The target is a DUF1311 domain-containing protein from Ignavibacteria.

Target sequence: MKLLITGMLFILLTNIAFGQENETEKHPIDIKVEECIANESNQTTIGMINCIQTAMEEWDAELNKYYKRLMNTLNTDEQEKLRDAQRQWLVFRDKEFEFIGMRYGKMEGTMFNIIEADSRSNIVRQRALELKSYYDILIFE

Starting nanobody, numbered sequentially rather than by an antibody scheme: QVQLVESGGALVQPGGSLRLSCAASGFTGRILYMRWYRQAPGKEREWVAGMNSFDGVKSYEDSVKGRFTISRDDARNTVYLQMNSLKPEDTAVYYCNVDADDSYWGQGTQVTVSS

This is the structural model for those sequences.
């Protein structure tokens, strides 16, 4: 029983921690959350969630960093379209958080609390990486 | 010593209302999720309602949606289930479930809906 639960948590944590294992390099935030979760003192449900929420806060900061860089470089029409898109993304994010909370709220097992936290963090991470990609392409020229 | 104590179960007529309480004590860390389950005689325990601590999102089993409301009083560290328009099929022992580092269960409170 305890071994099976530990094995399932390990599989979930490796997916959370590695997010993009098929890449040659990991983002520093991904490395940091992997190290946080690997720390023995954080190998509890609450400890792992705290690591993931810290990562989500760092992804939010990363998202805002690239949004500002884009806005400082884009022309006025592009700025307006990105601003509108980002406003809609915030609405999307909040709606996804509602759906995720409802989906996992009925599931038994504390590991689903970790899965919910990871799902929330991944939504922010994906947008941060998307904005970074827009910026990286923009400055390539 | 984490303790969950349910109360408020009673015998009530169809169409009546009850409010269940779950007083939580002994938690030293975050409470992540609060749920109500129920179990009728000879049936498996089923999820009824839940509320997470991330953003307070509430969810309900289809058969109770619109009739039951889960809520929380942080000052009293207590979870509630307001049950309106009660039906005979709501007859069950109702259990409080709270997730923190572990999952904790109360002893249950009996709700009986009978004419």
């Amino acid at each position: 029983m305890k071994l099976l639960i530990t094995g399932m948590l390990f599989i979930l944590l490796t997916n959370i921690a590695f997010g993009q294992e098929n890449e040659t390099e990991k983002h520093p935030i991904d490395i940091k959350v992997e190290e946080c979760i690997a720390n023995e003192s954080n190998q509890t449900t609450i400890g792992m969630i705290n690591c993931i929420q810290t990562a989500m806060e760092e992804w939010d900061a990363e998202l805002n960093k690239y949004y500002k860089r884009l806005m400082n470089t884009l022309n006025t029409d592009e700025q307006e379209k990105l601003r509108d898109a980002q406003r809609q993304w915030l609405v999307f994010r909040d709606k996804e958080f509602e759906f995720i909370g409802m989906r996992y709220g009925k599931m038994e097992g504390t590991m689903f609390n970790i899965i919910e936290a990871d799902s929330r963090s991944n939504i922010v991470r994906q947008r941060a990486l998307e904005l970074k990609s827009y910026y990286d392409i923009l400055i390539f020229e | 010593q984490v303790q969950l104590v349910e109360s408020g179960g009673a015998l009530v007529q169809p169409g009546g209302s009850l409010r269940l309480s779950c007083a939580a004590s002994g938690f030293t860390g975050r409470i992540l999720y609060m749920r109500w389950y129920r179990q009728a005689p000879g049936k498996e325990r089923e999820w009824v309602a839940g509320m997470n601590s991330f953003d307070g999102v509430k969810s309900y089993e289809d058969s109770v949606k619109g009739r039951f409301t889960i809520s929380r009083d942080d000052a009293r560290n207590t979870v509630y289930l307001q049950m309106n328009s009660l039906k005979p099929e709501d007859t069950a022992v109702y259990y409080c479930n709270v997730d923190a580092d572990d999952s904790y269960w109360g002893q249950g409170t009996q709700v009986t809906v009978s004419s």

All structures and binding outcomes here are computational predictions, and none has been measured.

What does N52K + V57T do to the starting design, our first incumbent? In the binder's CDR2, N52 hydrogen-bonds to target E116, and V57 rests against target E98 and M102.

Prediction: The variant is expected to bind worse, so the incumbent stays. K52 forms a salt bridge with target E116, but T57 makes no lasting contact, and binder L32, Y33 and F54 lose interactions. Those losses may outweigh the new charge pair.

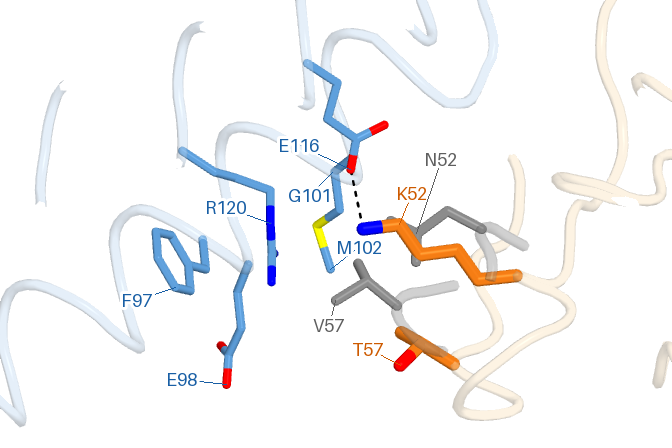
N52K + V57T near target E98, M102 and E116, with old side chains gray, new ones orange and target residues blue. Throughout, dashed lines are the polar contacts of just the one model drawn; the text goes by what most predictions agree on, which may be fewer bonds.

How does G29V + Y33V fare in CDR1? G29 grazes target I46, while Y33 hydrogen-bonds to the backbone of target G101 and G105 and lies against target G105 and N113.

Prediction: Computed affinity is far lower, and no reliable binding arrangement emerges. Valine lacks tyrosine's reach and hydroxyl, a plausible cause, although G29V may contribute.

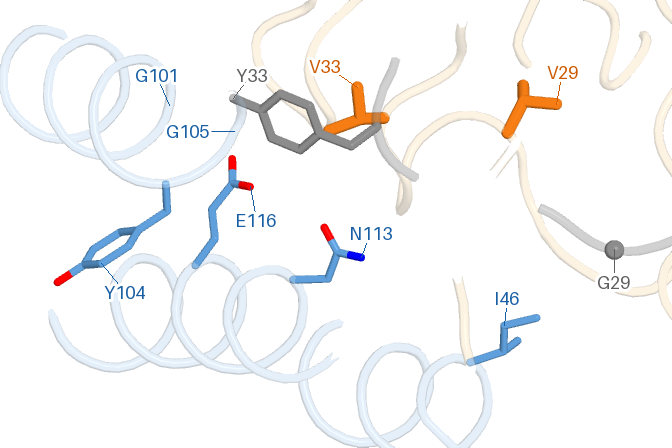
G29V + Y33V beside target I46, G101, G105 and N113.

What follows from V57T + D101F? V57 touches target E98 and M102. In CDR3, D101 hydrogen-bonds to target T44 and the backbone of target T45 and I46, and also leans on that isoleucine.

Prediction: This trial brings a large predicted loss, leaving the binder's placement uncertain. Phenylalanine cannot reproduce aspartate's hydrogen bonds, but its effect is mixed with that of V57T.

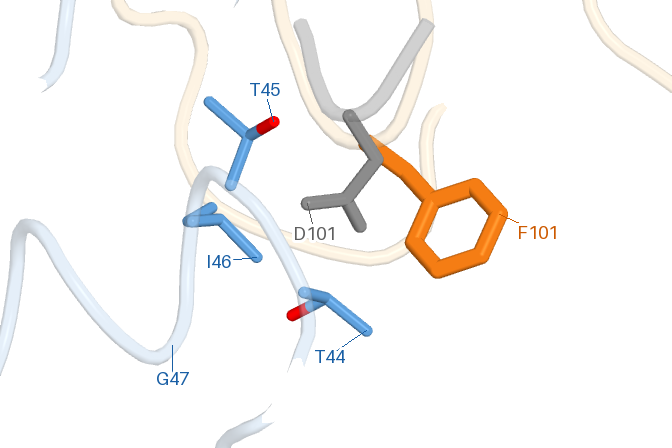
D101F beside target T44, T45, I46 and G47.

And what if D101V alone replaces that aspartate next to target T44, T45 and I46?

Prediction: The design is predicted to bind much worse. V101 still touches target I46, but the hydrogen bonds vanish, as does binder L32's contact with that isoleucine. A target helix begins here, and aspartate probably caps its exposed backbone NH groups, which a hydrocarbon side chain cannot do.

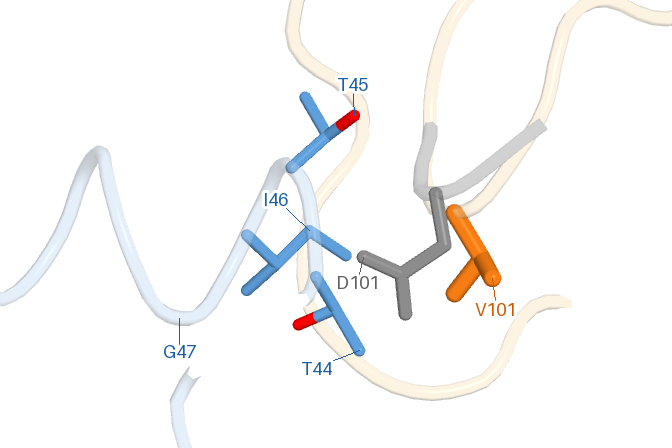
D101V with target residues T44 through G47.

How does the binder respond to G29I + R30S + I31L + Y33V? G29 brushes target I46, R30 lies on it and hydrogen-bonds to target N50 and Q53, and I31 has no consistent partner. Y33 engages target G101, G105 and N113.

Prediction: Modelled affinity is much lower, with no dependable complex to inspect. Shortening R30 and Y33 plausibly strips away useful hydrogen bonds, though no single edit can be blamed.

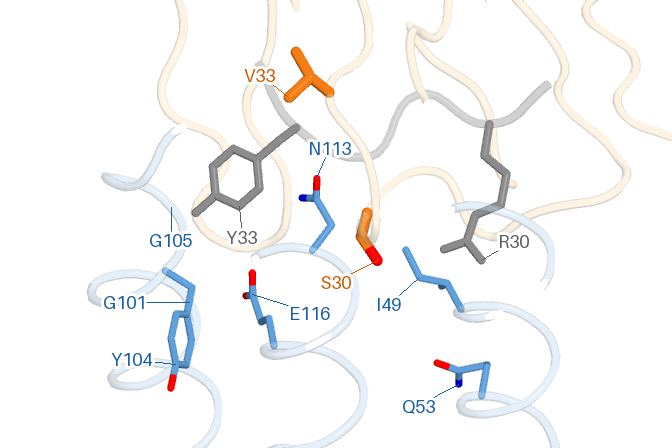
R30S + Y33V near target Q53, G101, G105 and N113.

What about V57Q + D102E? V57 sits against target E98 and M102, whereas D102, in CDR3, only skims target T110.

Prediction: A predicted gain makes this the new incumbent. Q57 stays against target E98 and hydrogen-bonds to its backbone and to target R120, while E102 remains peripheral. Binder N52 loses its bond to target E116, and binder S59 leaves target M102. Glutamine's long, polar side chain seems the likelier contributor, but the edits are not tested separately.

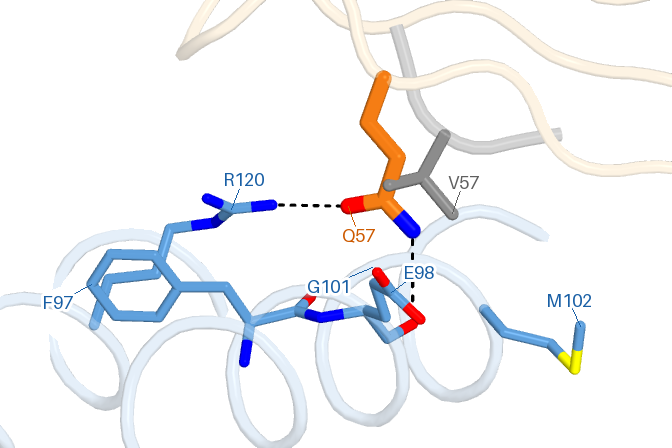
V57Q among target E98, M102 and R120.

Where does L32W + F54D + E102F + S103V lead? L32 touches target I46 and I49, and F54 nestles among target I49, Q53, E116, A117 and R120. Binder E102 and S103 hardly reach target T110.

Prediction: The variant is predicted to bind far worse and has no trustworthy pose. One possible cause is F54D, which removes an aromatic ring and puts a negative charge near target E116.

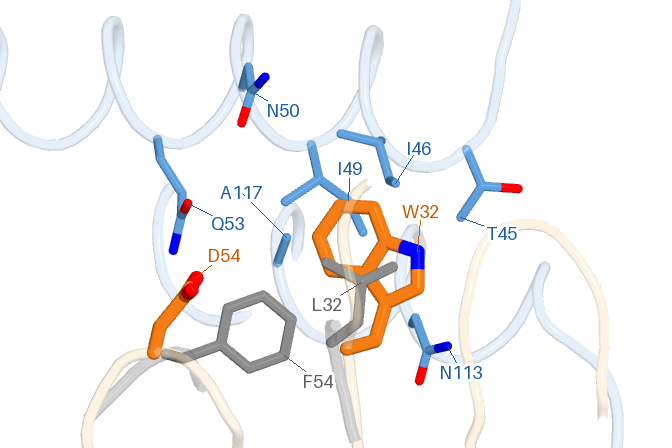
L32W + F54D overlaid on the incumbent's pose, with target I46, I49, Q53 and A117.

What does Y33K do by itself? In the incumbent, Y33 lies against target G105 and hydrogen-bonds to target E116 and the backbone of target G101.

Prediction: Computed affinity is higher, and the edit is carried forward. K33 keeps the contact with target G105, hydrogen-bonds to target N113 and forms a salt bridge with target E116. Binder L32 and R35 pick up contacts, while Q57 releases target R120 and binder D99 leaves target T110. A flexible, positive side chain probably suits the neighboring glutamate.

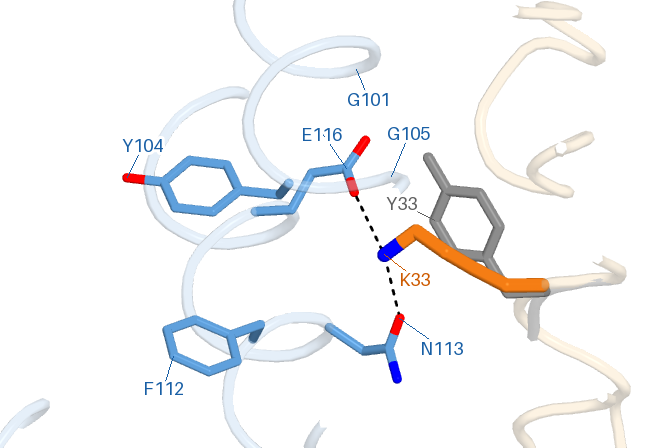
Y33K beside target G105, N113 and E116.

How does R35T + N52F + F54G + S103A compare? R35, in CDR1, hydrogen-bonds to the backbone of target G105 and M107, and F54 fills the patch around target A117. Binder N52 lightly meets target G101, E116 and R120, as binder S103 does target T110.

Prediction: The predicted loss is large, and the complex cannot be modelled with confidence. Giving up both arginine's backbone bonds and the ring at position 54 may remove too much support.

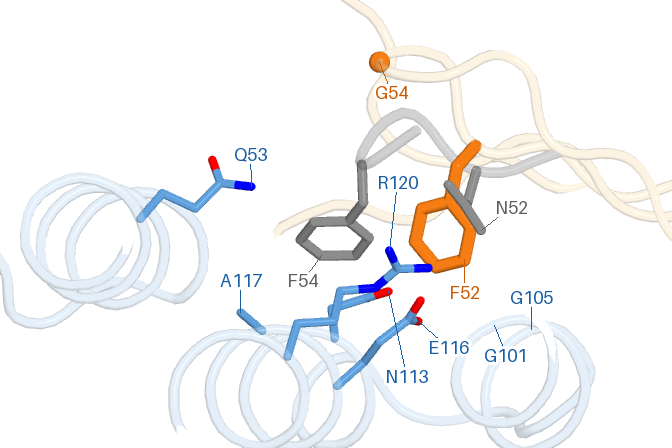
N52F + F54G overlaid on the incumbent's pose, with target Q53, E116, A117 and R120.

What comes of G29S + L32W + S53A + F54Y? Neither G29 nor S53 holds a stable contact in the incumbent. L32 touches target I46, I49 and N113, and F54 touches target I49, Q53, E116, A117 and R120.

Prediction: This combination is predicted to bind better and becomes the incumbent. W32 spreads across target I49, Q53, N113 and A117, while Y54 rests on target E116 and R120, and both hydrogen-bond to that glutamate. S29 meets target I46, and A53 has no regular partner. Tryptophan appears to take over surface that F54 covered, with both new rings adding polar bonds, though the credit belongs to the set.

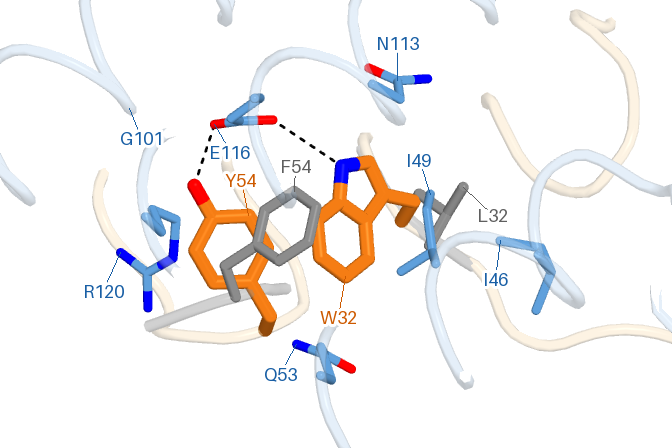
L32W + F54Y among target I49, Q53, N113, E116 and R120.

What happens with R30S + W32L + Y54F + Q57V? R30 engages target I46, N50 and Q53, W32 and Y54 both hydrogen-bond to target E116 while covering nearby residues, and Q57 touches target E98.

Prediction: Expected affinity is far lower. S30 scarcely reaches target I46, L32 contacts target I46, I49 and N113, F54 meets target F97 and R120, and V57 touches target M102. The edited side chains' lost hydrogen bonds probably matter more than those that binder K33 and N52 regain.

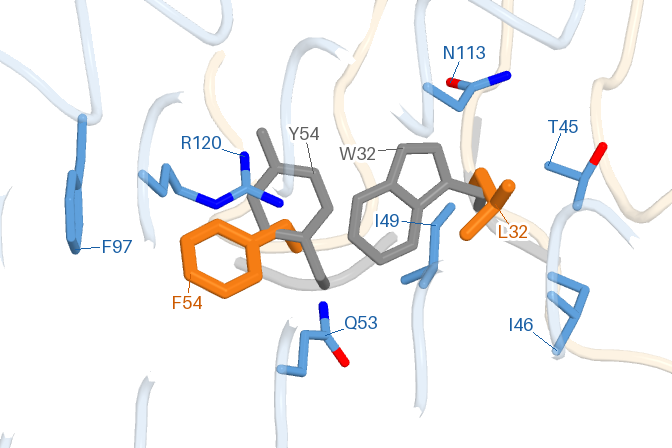
W32L + Y54F near target I46, I49, F97, N113 and R120.

Which way does S29V + Q57N move the design? S29 lies against target I46, and Q57 against target E98.

Prediction: It is predicted to bind much worse, with no convincing docked arrangement. Branched valine may crowd CDR1, or asparagine may be too short, but the modest contacts at stake do not explain so large a change.

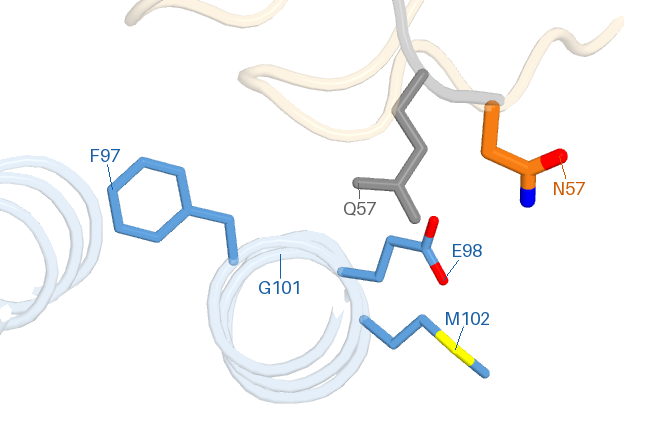
Q57N beside target F97, E98, G101 and M102.

What is the effect of Y54W alone? Y54 hydrogen-bonds to target E116 and lies against target E116 and R120.

Prediction: A large predicted loss follows. W54 touches target Q53, E116, A117 and R120 but lacks tyrosine's hydrogen bond. Binder W32 also loses its bond to target E116 and its contact with target A117, although K33 regains a bond to target N113. The two tryptophans probably compete for the same space.

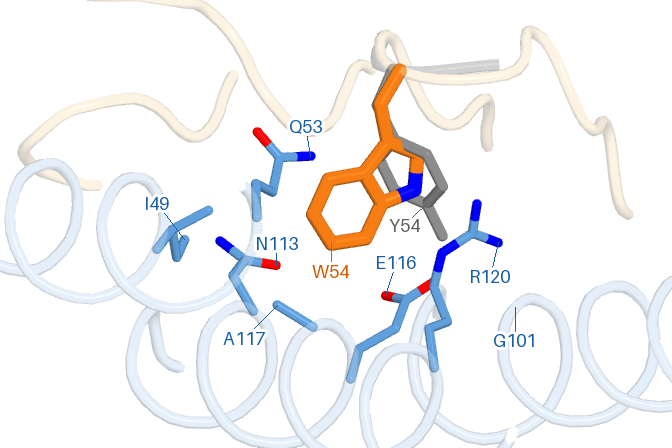
Y54W among target Q53, E116, A117 and R120.

How does N52V + D101Y turn out? N52 only brushes target G101, G105 and E116, while D101 hydrogen-bonds with target T44, T45 and I46.

Prediction: Modelled affinity is much lower. V52 reaches target R120, but Y101 retains only contact with target I46, and binder R30 loses its bonds to target N50 and Q53. New contacts from binder R35 and Y54 apparently fail to compensate. As with D101V, loss of the helix cap is a likely reason.

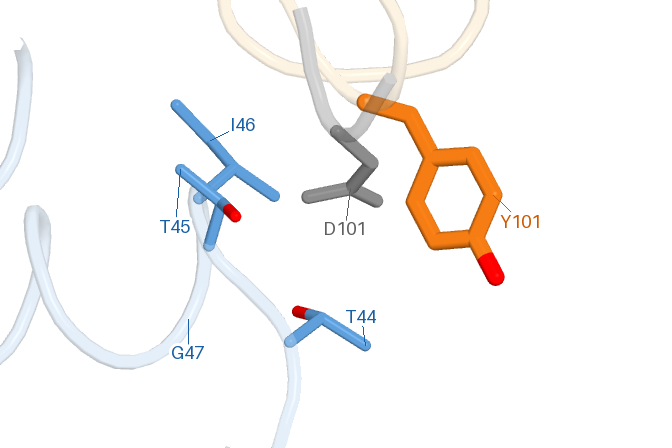
D101Y next to target T44, T45, I46 and G47.

What would you expect from S29L + R30W + D55Y + D101Y? S29 and R30 touch target I46, and R30 also bonds to target N50 and Q53. In CDR2, D55 grazes target R120, while binder D101 holds target T44 through I46.

Prediction: The design is predicted to bind far worse, and its position on the target is unresolved. Replacing the polar groups of R30 and D101 with bulky rings probably disrupts that end of the interface, though the other edits may contribute.

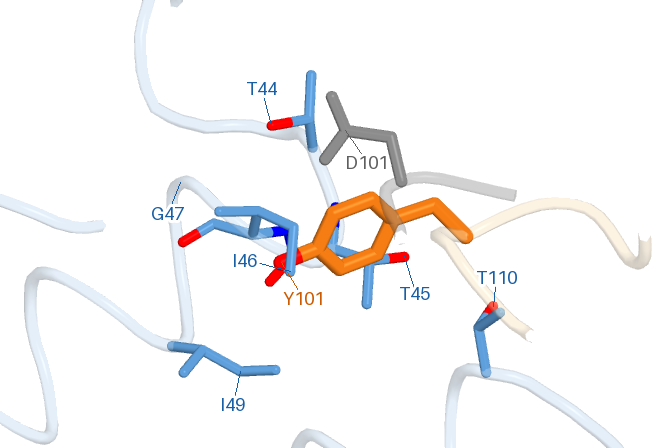
D101Y overlaid on the incumbent's pose, with target T44, T45, I46 and T110.

The best design overall carries G29S + L32W + Y33K + S53A + F54Y + V57Q + D102E. Its predicted affinity is far higher than the starting design's, and its interface is modelled with confidence.

Final sequence: QVQLVESGGALVQPGGSLRLSCAASGFTSRIWKMRWYRQAPGKEREWVAGMNAYDGQKSYEDSVKGRFTISRDDARNTVYLQMNSLKPEDTAVYYCNVDADESYWGQGTQVTVSS

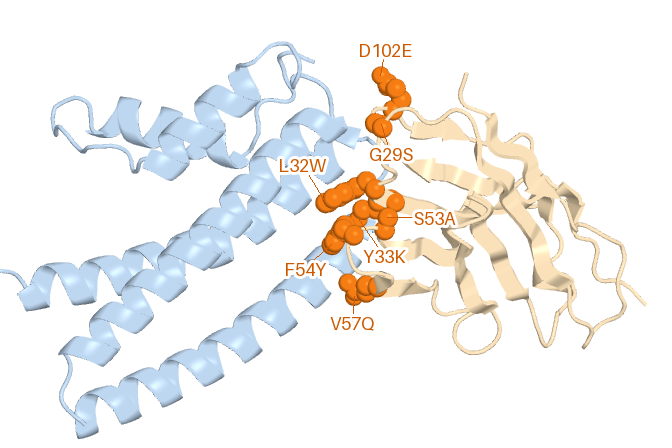
The whole final complex, with the target pale blue, the binder pale orange and side chains that differ from the start as orange spheres.

The predictions favor a binder that surrounds target E116 with complementary groups: a positive lysine at position 33, and aromatic hydrogen-bond donors in W32 and Y54, which also cover the neighboring helical surface. They favor aspartate at 101, where it can hydrogen-bond to the start of the helix at target T44 through I46. Single edits support the choices at 33, 54 and 101, whereas W32, a small serine at 29 and glutamine at 57 are supported only in combinations.

The favored design also keeps R30 against target N50 and Q53, and R35 on the backbone of target G105 and M107. Other contacts persist untested: binder D99 with target N113, framework Y37 and R45 with target E108, and framework W47 with target K106.

The predictions argue against hydrophobic replacements at binder position 101 and against tryptophan at 54 alongside W32. Less directly, they disfavor valine at 33, removing the ring at 54, and replacing the arginines at 30 and 35.